# Fitting a Helical Minibinder to the Loops of a DUF7282 Domain

How do you grip a surface made mostly of loops? On our target, a DUF7282 domain-containing protein from Pseudomonadota, the site mixes valines, prolines and a phenylalanine with charged side chains and exposed backbone. A binder has to cover the greasy parts while giving the polar groups acceptable neighbours.

Here is the target: MKQNLKHTLLIVALTAGSSVYASEGPGLDVSAQKAGNEVTISSVKANASGFVVIHDSNTEGKPVVPSSIGHTMINAGHNSDVKVTLDHTVKVGEKLFVMLHEDTGKKGIYEFGPGSVNVDKPVVDEGHVVVKAFTINGMK

And here is the starting minibinder, 75 residues long: GEEEEEESFSQEERAAIVMAMIIVEFGGGELTKEEIRYFIRIIRRIIKNRKKKLTKRELRNLRRALRKLEERLAQ

Structure prediction before any mutation:
């Protein structure tokens, strides 16, 4: 019964234009991570199955795209404590980005990258890419 | 009367609109020159032919991304 109110609110938001939106859309929660070759994304909310993808930062502190340094599949709905293995060891002081991507190519295979930007592209919600920055600040 | 339905953007056009957001907000980091030329062509086509179907933000992002991509090709 109460799940129907969520869908109703989304429909009302469409008919009301720029009204206050419900908070049930896609999202990412992550805090600072420790150095190593794995990061944990505390919460991933997705409208459809897809990928959580870790992007490195460049010297200007912006995400490196379309390349990435790790990914994992996620399910539609809420995903908790999503662990992503990285292709190298990240160090204290690094800034990384977690981004939500679609699964529109081969199901379960992440294909977005250099030369392949038309499949598994970043998820957009309310005109914004679903992405969050985080730092590596673990004291060893 | 009711509002006329707008034609949707193609998959190629939607990819370019999303990539323009990424380029403007995050930079076009590791795009190859071939990818840069590809997006320049698609973005110019969207602006020329589909301008009225874009939101103001989408149009601004496409124009800004186009400028950034053109600058990178000139380097």
């Amino acid at each position: 019964m109460k799940q129907n109110l969520k869908h109703t609110l989304l429909i009302v938001a469409l008919t009301a234009g720029s009204s206050v939106y419900a908070s049930e859309g896609p999202g990412l929660d992550v805090s600072a991570q420790k150095a190593g070759n794995e990061v944990t994304i505390s919460s991933v909310k997705a409208n459809a199955s897809g990928f959580v993808v870790i992007h490195d930062s460049n010297t200007e502190g912006k995400p490196v795209v379309p390349s990435s340094i790790g990914h994992t599949m996620i399910n539609a709905g809420h995903n908790s404590d999503v662990k992503v293995t990285l292709d190298h060891t990240v160090k204290v002081g690094e800034k990384l980005f977690v981004m939500l991507h679609e699964d529109t190519g081969k199901k379960g295979i992440y294909e977005f990258g250099p030369g392949s930007v038309n499949v598994d592209k970043p998820v957009v919600d309310e005109g914004h890419v679903v992405v969050k920055a985080f730092t590596i600040n673990g004291m060893k | 009367g009711e509002e006329e339905e707008e034609e949707s953007f193609s998959q190629e056009e939607r990819a370019a609109i999303v990539m323009a957001m990424i380029i403007v907000e995050f930079g076009g980091g590791e795009l190859t020159k071939e990818e840069i030329r590809y997006f320049i062509r698609i973005i110019r086509r969207i602006i020329k032919n589909r301008k009225k179907k874009l939101t103001k933000r989408e149009l601004r992002n496409l124009r800004r991304a186009l400028r950034k991509l053109e600058e990178r090709l000139a380097q």

Every structure and outcome we discuss is a computed prediction, with no assay behind it.

At the start, the binder's first helix lies against the target's Val65, Phe112, Pro122 and Val124. The following loop meets Val64 and Pro66, the second helix reaches Pro114 to Val117, and the third touches His128. Conveniently, every residue I name up to 57 is the binder's, and every one from 58 onward is the target's. A script chooses the substitutions, and each design is compared with the best so far, which I call the working design.

## The binder's loop and its flanking helices

We begin with Glu30→Gly. This loop glutamate rests on the target's Val64 and hydrogen-bonds to Ser67. Predicted affinity holds steady. Glycine only grazes Val64, Val65 and Pro66, so in this setting the side chain seems dispensable. We stay with the starting sequence.

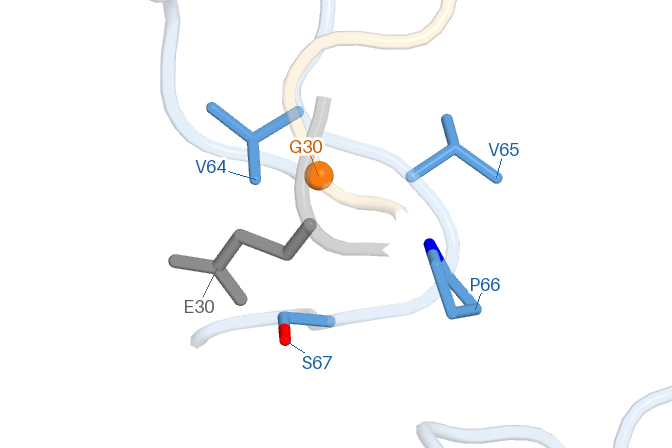
Glu30→Gly near the target's Val64 to Ser67, with the old side chain gray, the new one orange and target residues blue. Here and below, any dashes link polar atoms that lie close in one sampled model; the text follows the consensus of the predictions, so the two can differ.

Now take Val18→Ala + Glu35→Trp. Val18, in the first helix, touches the target's Pro122 and Val124; Glu35, in the second, lies on Pro114 and Gly115 and bonds to the latter's backbone. The design ranks about level and is set aside. Alanine keeps only Pro122, while tryptophan trades the hydrogen bond for a broad contact from Gly113 to Val117. Gains and losses may cancel.

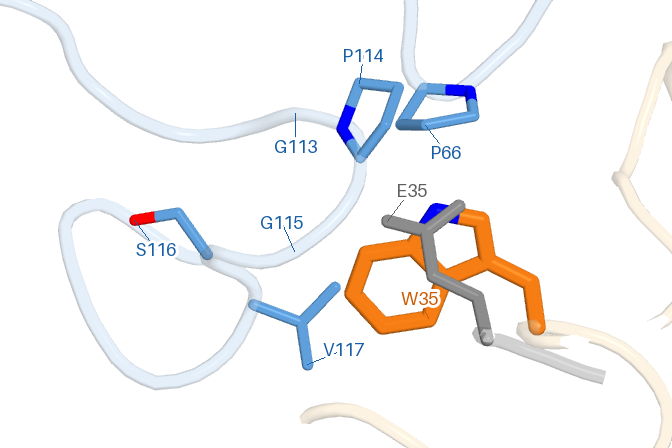
Glu35→Trp beside the target's Pro66 and Gly113 to Val117.

What about Ala15→Leu + Gly29→Glu? Ala15 sits against the target's Asn118, and the loop's Gly29 has no stable partner. The pair is expected to make little difference, and we keep neither. Leucine reaches Val117 and Lys121, but Glu29 lands near the target's Glu60, where repulsion could offset the added packing.

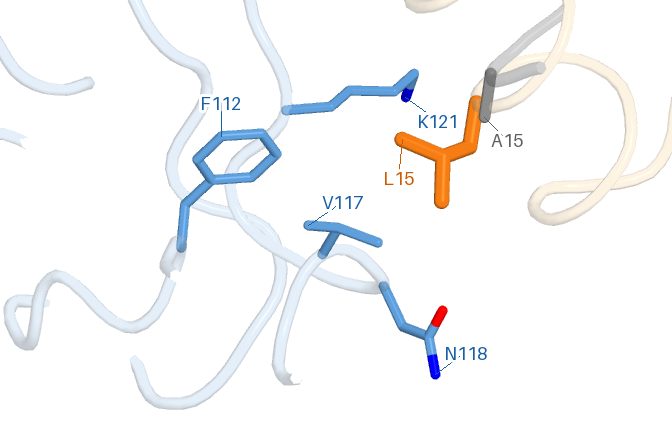
Ala15→Leu among the target's Phe112, Val117, Asn118 and Lys121.

In Gly29→Glu + Tyr38→Arg, the same glycine changes along with a second-helix tyrosine that just brushes the target's Asn118. Predicted affinity rises, and this becomes the working design. Glu29 is still close to Glu60, but now leans on Asn58 and hydrogen-bonds to Thr59, while the backbone of the binder's Phe26 bonds to Asn58. Arg38 remains at the fringe. The new bonds may secure the loop, though we cannot divide the credit between the substitutions.

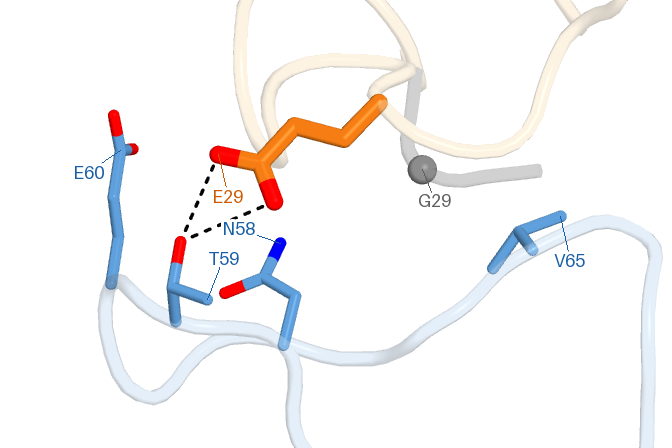
Gly29→Glu with the target's Asn58, Thr59, Glu60 and Val65.

## The first helix and the turn beyond it

Consider Met21→Val + Glu25→Leu. Met21 stretches across the target's Val124, Gly127 and His128, and the backbone of Glu25 bonds to Lys62. The design ranks far worse and is dropped. The prediction finds no reliable placement for the binder, so we have no new contacts to read and cannot yet say which substitution is responsible.

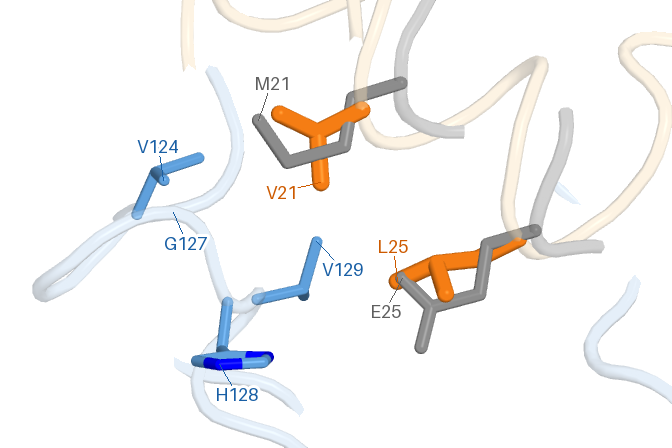
Met21→Val + Glu25→Leu by the target's Val124, Gly127, His128 and Val129.

With Met19→Ile + Glu29→Asp, we alter a methionine lying on the target's Phe112 and Val117, and the glutamate that reaches Asn58 and Thr59. This is expected to hurt. Isoleucine retains Phe112 but lets go of Val117; aspartate, a carbon shorter than glutamate, loses the Thr59 bond and hardly meets Asn58. Lost reach at either position could explain it.

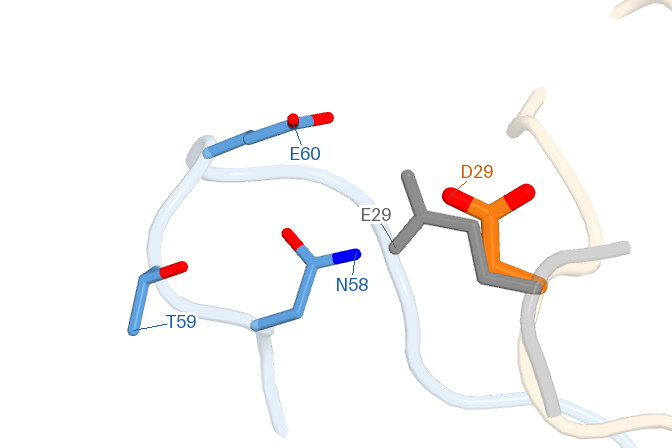
Glu29→Asp near the target's Asn58, Thr59 and Glu60.

Next comes Met21→Tyr + Ile22→Trp. Met21 covers the target's Val124, Gly127 and His128, while Ile22 fits against Val65 and Pro122. Predicted affinity falls sharply, and the complex has no trustworthy arrangement. Plausibly, these rings are too bulky for a helix face that lies so close to the target, although either one might be the problem.

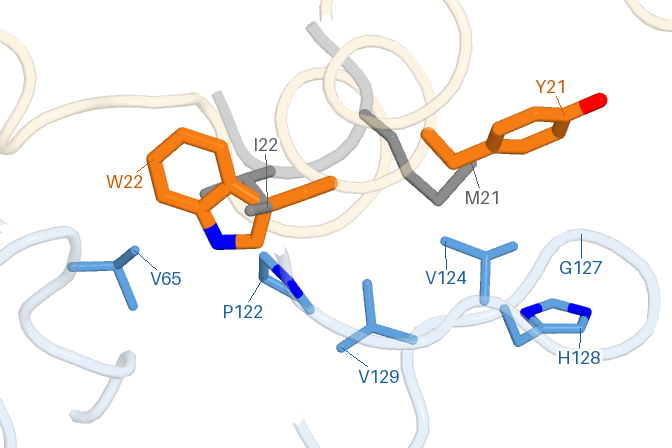
Met21→Tyr + Ile22→Trp with the target's Val65, Pro122, Val124 and Gly127 to Val129.

We return to Glu30→Gly, now with Glu29 and Arg38 in place and Glu30 resting on the target's Val64. This time it ranks worse, so the glutamate stays. Glycine makes a backbone hydrogen bond with Val65, but the binder's Glu25 loses its bond to Lys62, and Phe26 and Glu29 come away from Asn58. Glycine's flexibility may unsettle a loop arrangement that the starting design did not have.

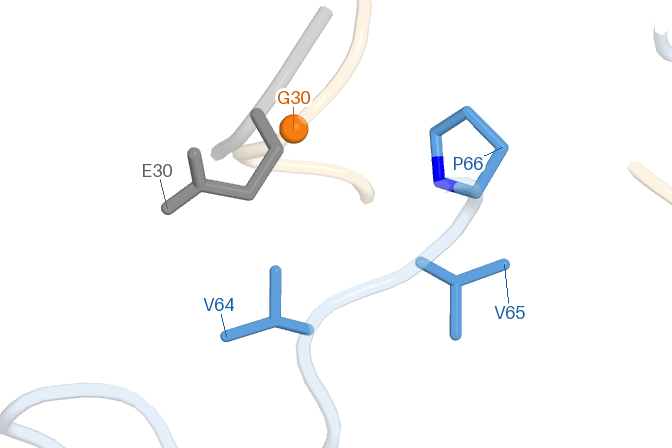
Glu30→Gly alongside the target's Val64, Val65 and Pro66.

Arg14→Gln + Glu30→Leu changes that same Val64 contact, plus a first-helix arginine that skims the target's Lys121. Predicted affinity falls. Gln14 is just as peripheral, and leucine still sits on Val64, yet the backbone bonds to Lys62 and Asn58 disappear, as does Met21's contact with His128. Covering Val64 is apparently not enough to preserve the surrounding fit.

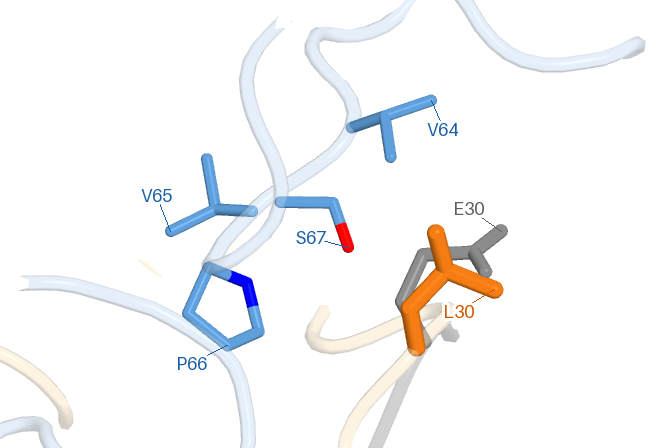
Glu30→Leu next to the target's Val64 to Ser67.

Here is Met21→Val alone, replacing the side chain that spans the target's Val124, Gly127 and His128. It is expected to help, and we carry it forward. Valine touches only Val124, and the binder's Glu25 now hydrogen-bonds to His128, even as the links to Lys62 and Asn58 are lost. The shorter side chain probably clears the way for that glutamate. It also suggests that the earlier collapse with Val21 came from Leu25, alone or in combination; leucine's side chain cannot make this bond.

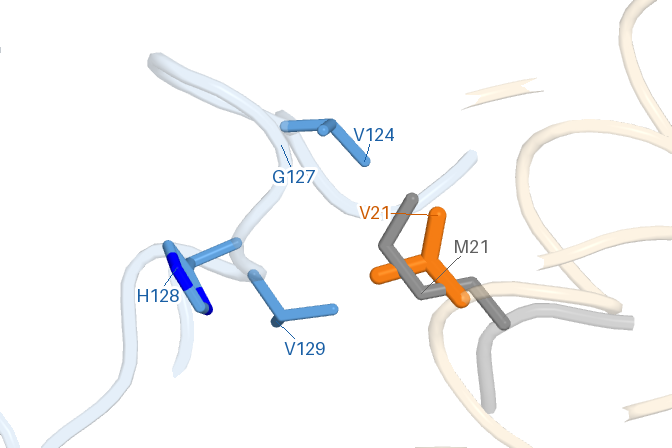
Met21→Val facing the target's Val124, Gly127, His128 and Val129.

## Around the target's Asn118 and Glu60

Near the start of the first helix we try Glu12→Leu + Ala15→Trp. Glu12 only grazes the target's Asn118, whereas Ala15 lies directly against it. The design ranks much worse, with no dependable binding geometry. Leucine was tolerated at 15 in an earlier pair, so tryptophan may exceed the available room, but removing the charge at 12 could also matter.

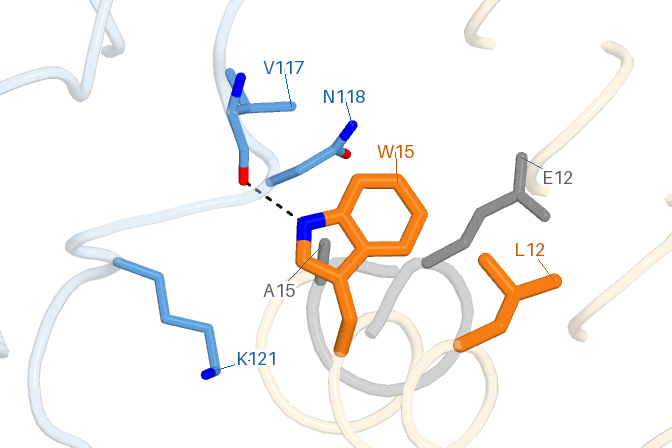
Glu12→Leu + Ala15→Trp near the target's Val117, Asn118 and Lys121.

Now Ile22→Val + Glu29→Lys. Ile22 contacts the target's Val65 and Pro122, and Glu29 by this point merely brushes Val65. Predicted affinity rises substantially, giving us a new working design. Valine keeps both hydrophobic partners, while Lys29 lies against Glu60 and forms a salt bridge with it. The binder's Glu30 also gains a hydrogen bond to Asn58, and Met19 settles on Phe112. Complementary charge is an attractive explanation, though the smaller residue at 22 may contribute.

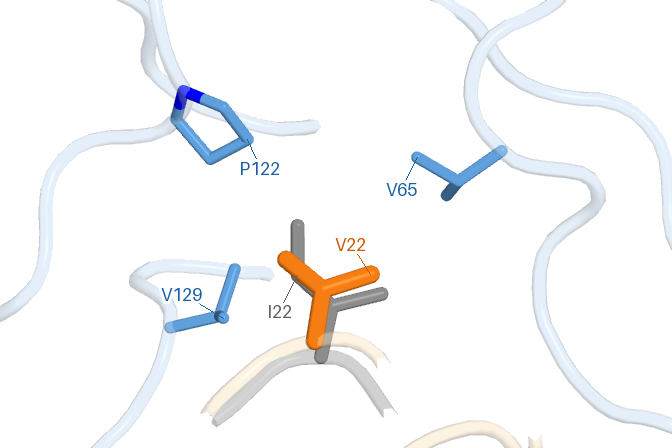
Ile22→Val with the target's Val65, Pro122 and Val129.

## The amino terminus and the loop

Gly1→Ser + Glu2→Asp alters the binder's tip, where neither residue has a lasting target contact. The ranking is essentially unchanged, and we keep the original pair. The replacements find no partners either, as we might expect of mild changes away from the interface.

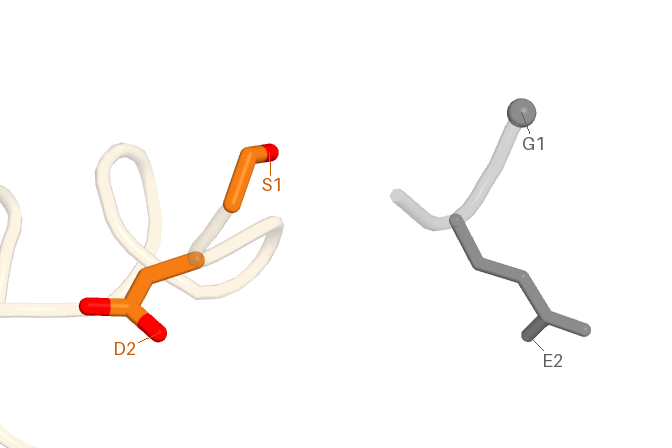
Gly1→Ser + Glu2→Asp, with the old binder laid onto the new pose and no target residue near enough to draw.

In Glu3→Gln + Lys29→Glu, we change another terminal residue that has no partner, together with the lysine paired to the target's Glu60. The result ranks worse. Neither new residue holds on to the target. Since position 3 is out of contact both before and after, losing the salt bridge is the likelier cause, and Lys29 stays.

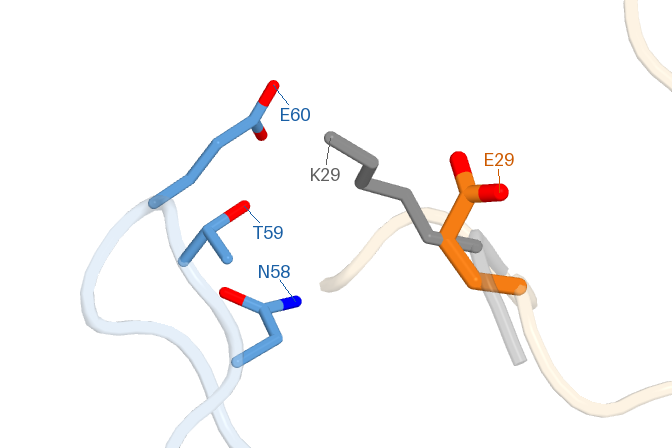
Lys29→Glu near the target's Asn58, Thr59 and Glu60.

Take Gly1→Ser + Glu30→Gly. Gly1 is free of the target, while Glu30 now both bonds to Asn58 and rests on Val64. The combination is expected to hurt. Gly30 makes only glancing contact with Val65 and Pro66, and Lys29 stops packing against Glu60. Ser1 again touches nothing, which suggests that Glu30 helps position its neighbour.

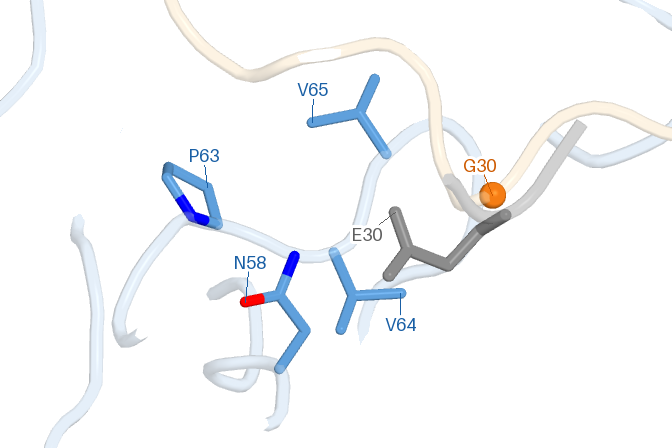
Glu30→Gly with the target's Asn58, Pro63, Val64 and Val65.

## The target's Asn58 and the neighbouring helices

Gln11→Glu + Glu30→Leu replaces a first-helix glutamine lying on the target's Asn118, and the glutamate that meets Asn58 and Val64. Predicted affinity falls steeply. Glu11 leaves Asn118, and Leu30 keeps Val64 but cannot supply the hydrogen bond to Asn58. Either loss may matter, and fresh contacts from Ala15 to Lys121 and Glu35 to Gly115 do not appear to compensate.

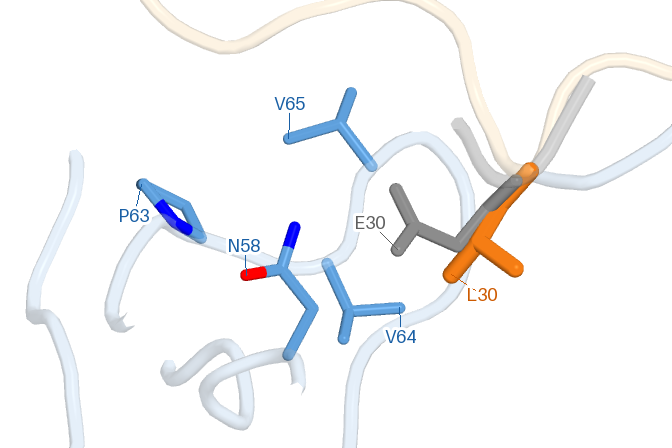
Glu30→Leu beside the target's Asn58, Pro63, Val64 and Val65.

In the second helix, Ile42→Thr changes a residue with no regular target contact. It is expected neither to help nor to hurt, so we retain isoleucine. Threonine stays off the target too. Gln11 slips from Asn118 without an apparent penalty, hinting that this contact alone is not essential.

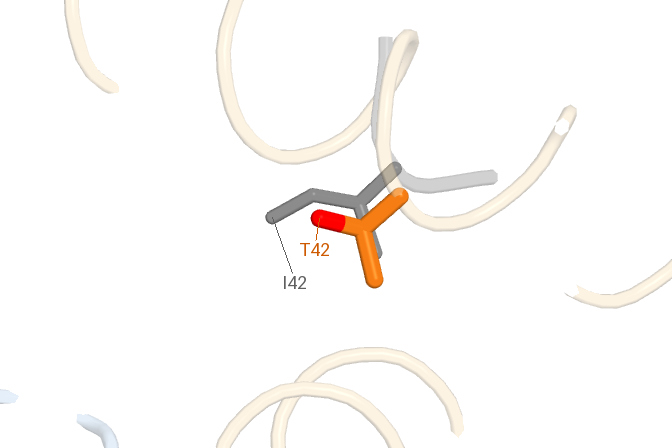
Ile42→Thr, with no target residue close enough to be shown.

Consider Val18→Ile + Glu30→Tyr. Val18 nestles against the target's Lys121, Pro122 and Val124, and Glu30 holds Asn58 and Val64. This design ranks far worse and is not kept. Isoleucine has the same partners as valine. Tyrosine touches Asn58 and Val64 but makes no hydrogen bond, while Lys29 loses its packing on Glu60 and Gln11 leaves Asn118. A disturbed loop seems likely, though extra bulk at 18 cannot be excluded.

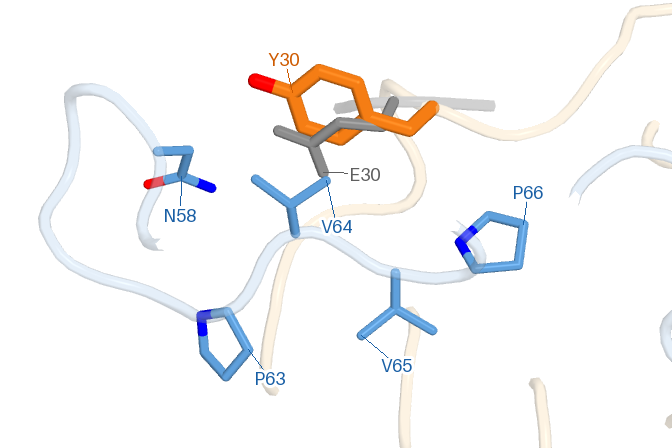
Glu30→Tyr with the target's Asn58 and Pro63 to Pro66.

## The whole interface

The best design overall is the one reached with Ile22→Val + Glu29→Lys. Relative to the start, it carries Met21→Val + Ile22→Val + Gly29→Lys + Tyr38→Arg. It ranks far better, and its interface is predicted with confidence.

Its sequence is: GEEEEEESFSQEERAAIVMAVVIVEFGGKELTKEEIRRFIRIIRRIIKNRKKKLTKRELRNLRRALRKLEERLAQ

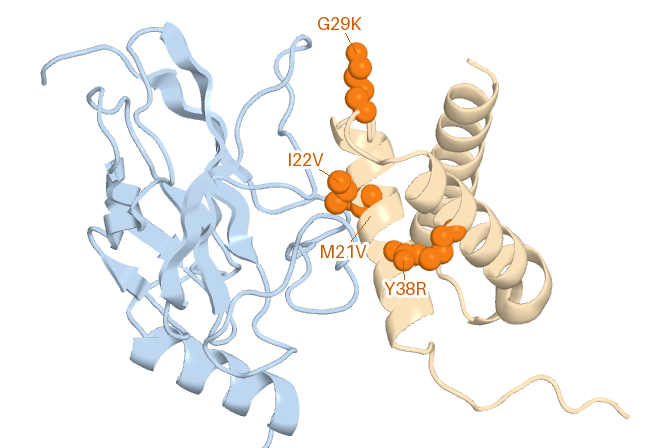
The final complex, with the target pale blue, the binder pale orange and side chains that differ from the start as orange spheres.

So what does this target want? The predictions favor compact hydrophobic side chains along the first helix: valines at binder positions 18, 21 and 22, covering the target's Val65, Pro122 and Val124. Of these, only the benefit of Val21 is isolated. Larger nonpolar residues flank them, with Met19 on Phe112, Phe26 on Pro63, Val129 and Val131, and Phe39 on Val117, though neither phenylalanine is ever varied.

Around that core, the predictions favor well-placed polar partners: Glu25 for the target's His128 and the Val129 backbone, a positive Lys29 for Glu60, and Glu30 for Asn58 and Val64. The binder's Glu35 and Arg57 add bonds to the backbone of Gly115 and Glu126. Mild changes at the amino terminus and position 42 seem to matter little, and the contribution of Arg38 remains unknown.

The designs to avoid, by these predictions, put large aromatic rings at 15, 21 or 22, or leucine at 25, with the caution that each appears only in a pair. They also trade Lys29 for an acid, or replace Glu30 with glycine, leucine or tyrosine once the loop is engaged near the target's Asn58.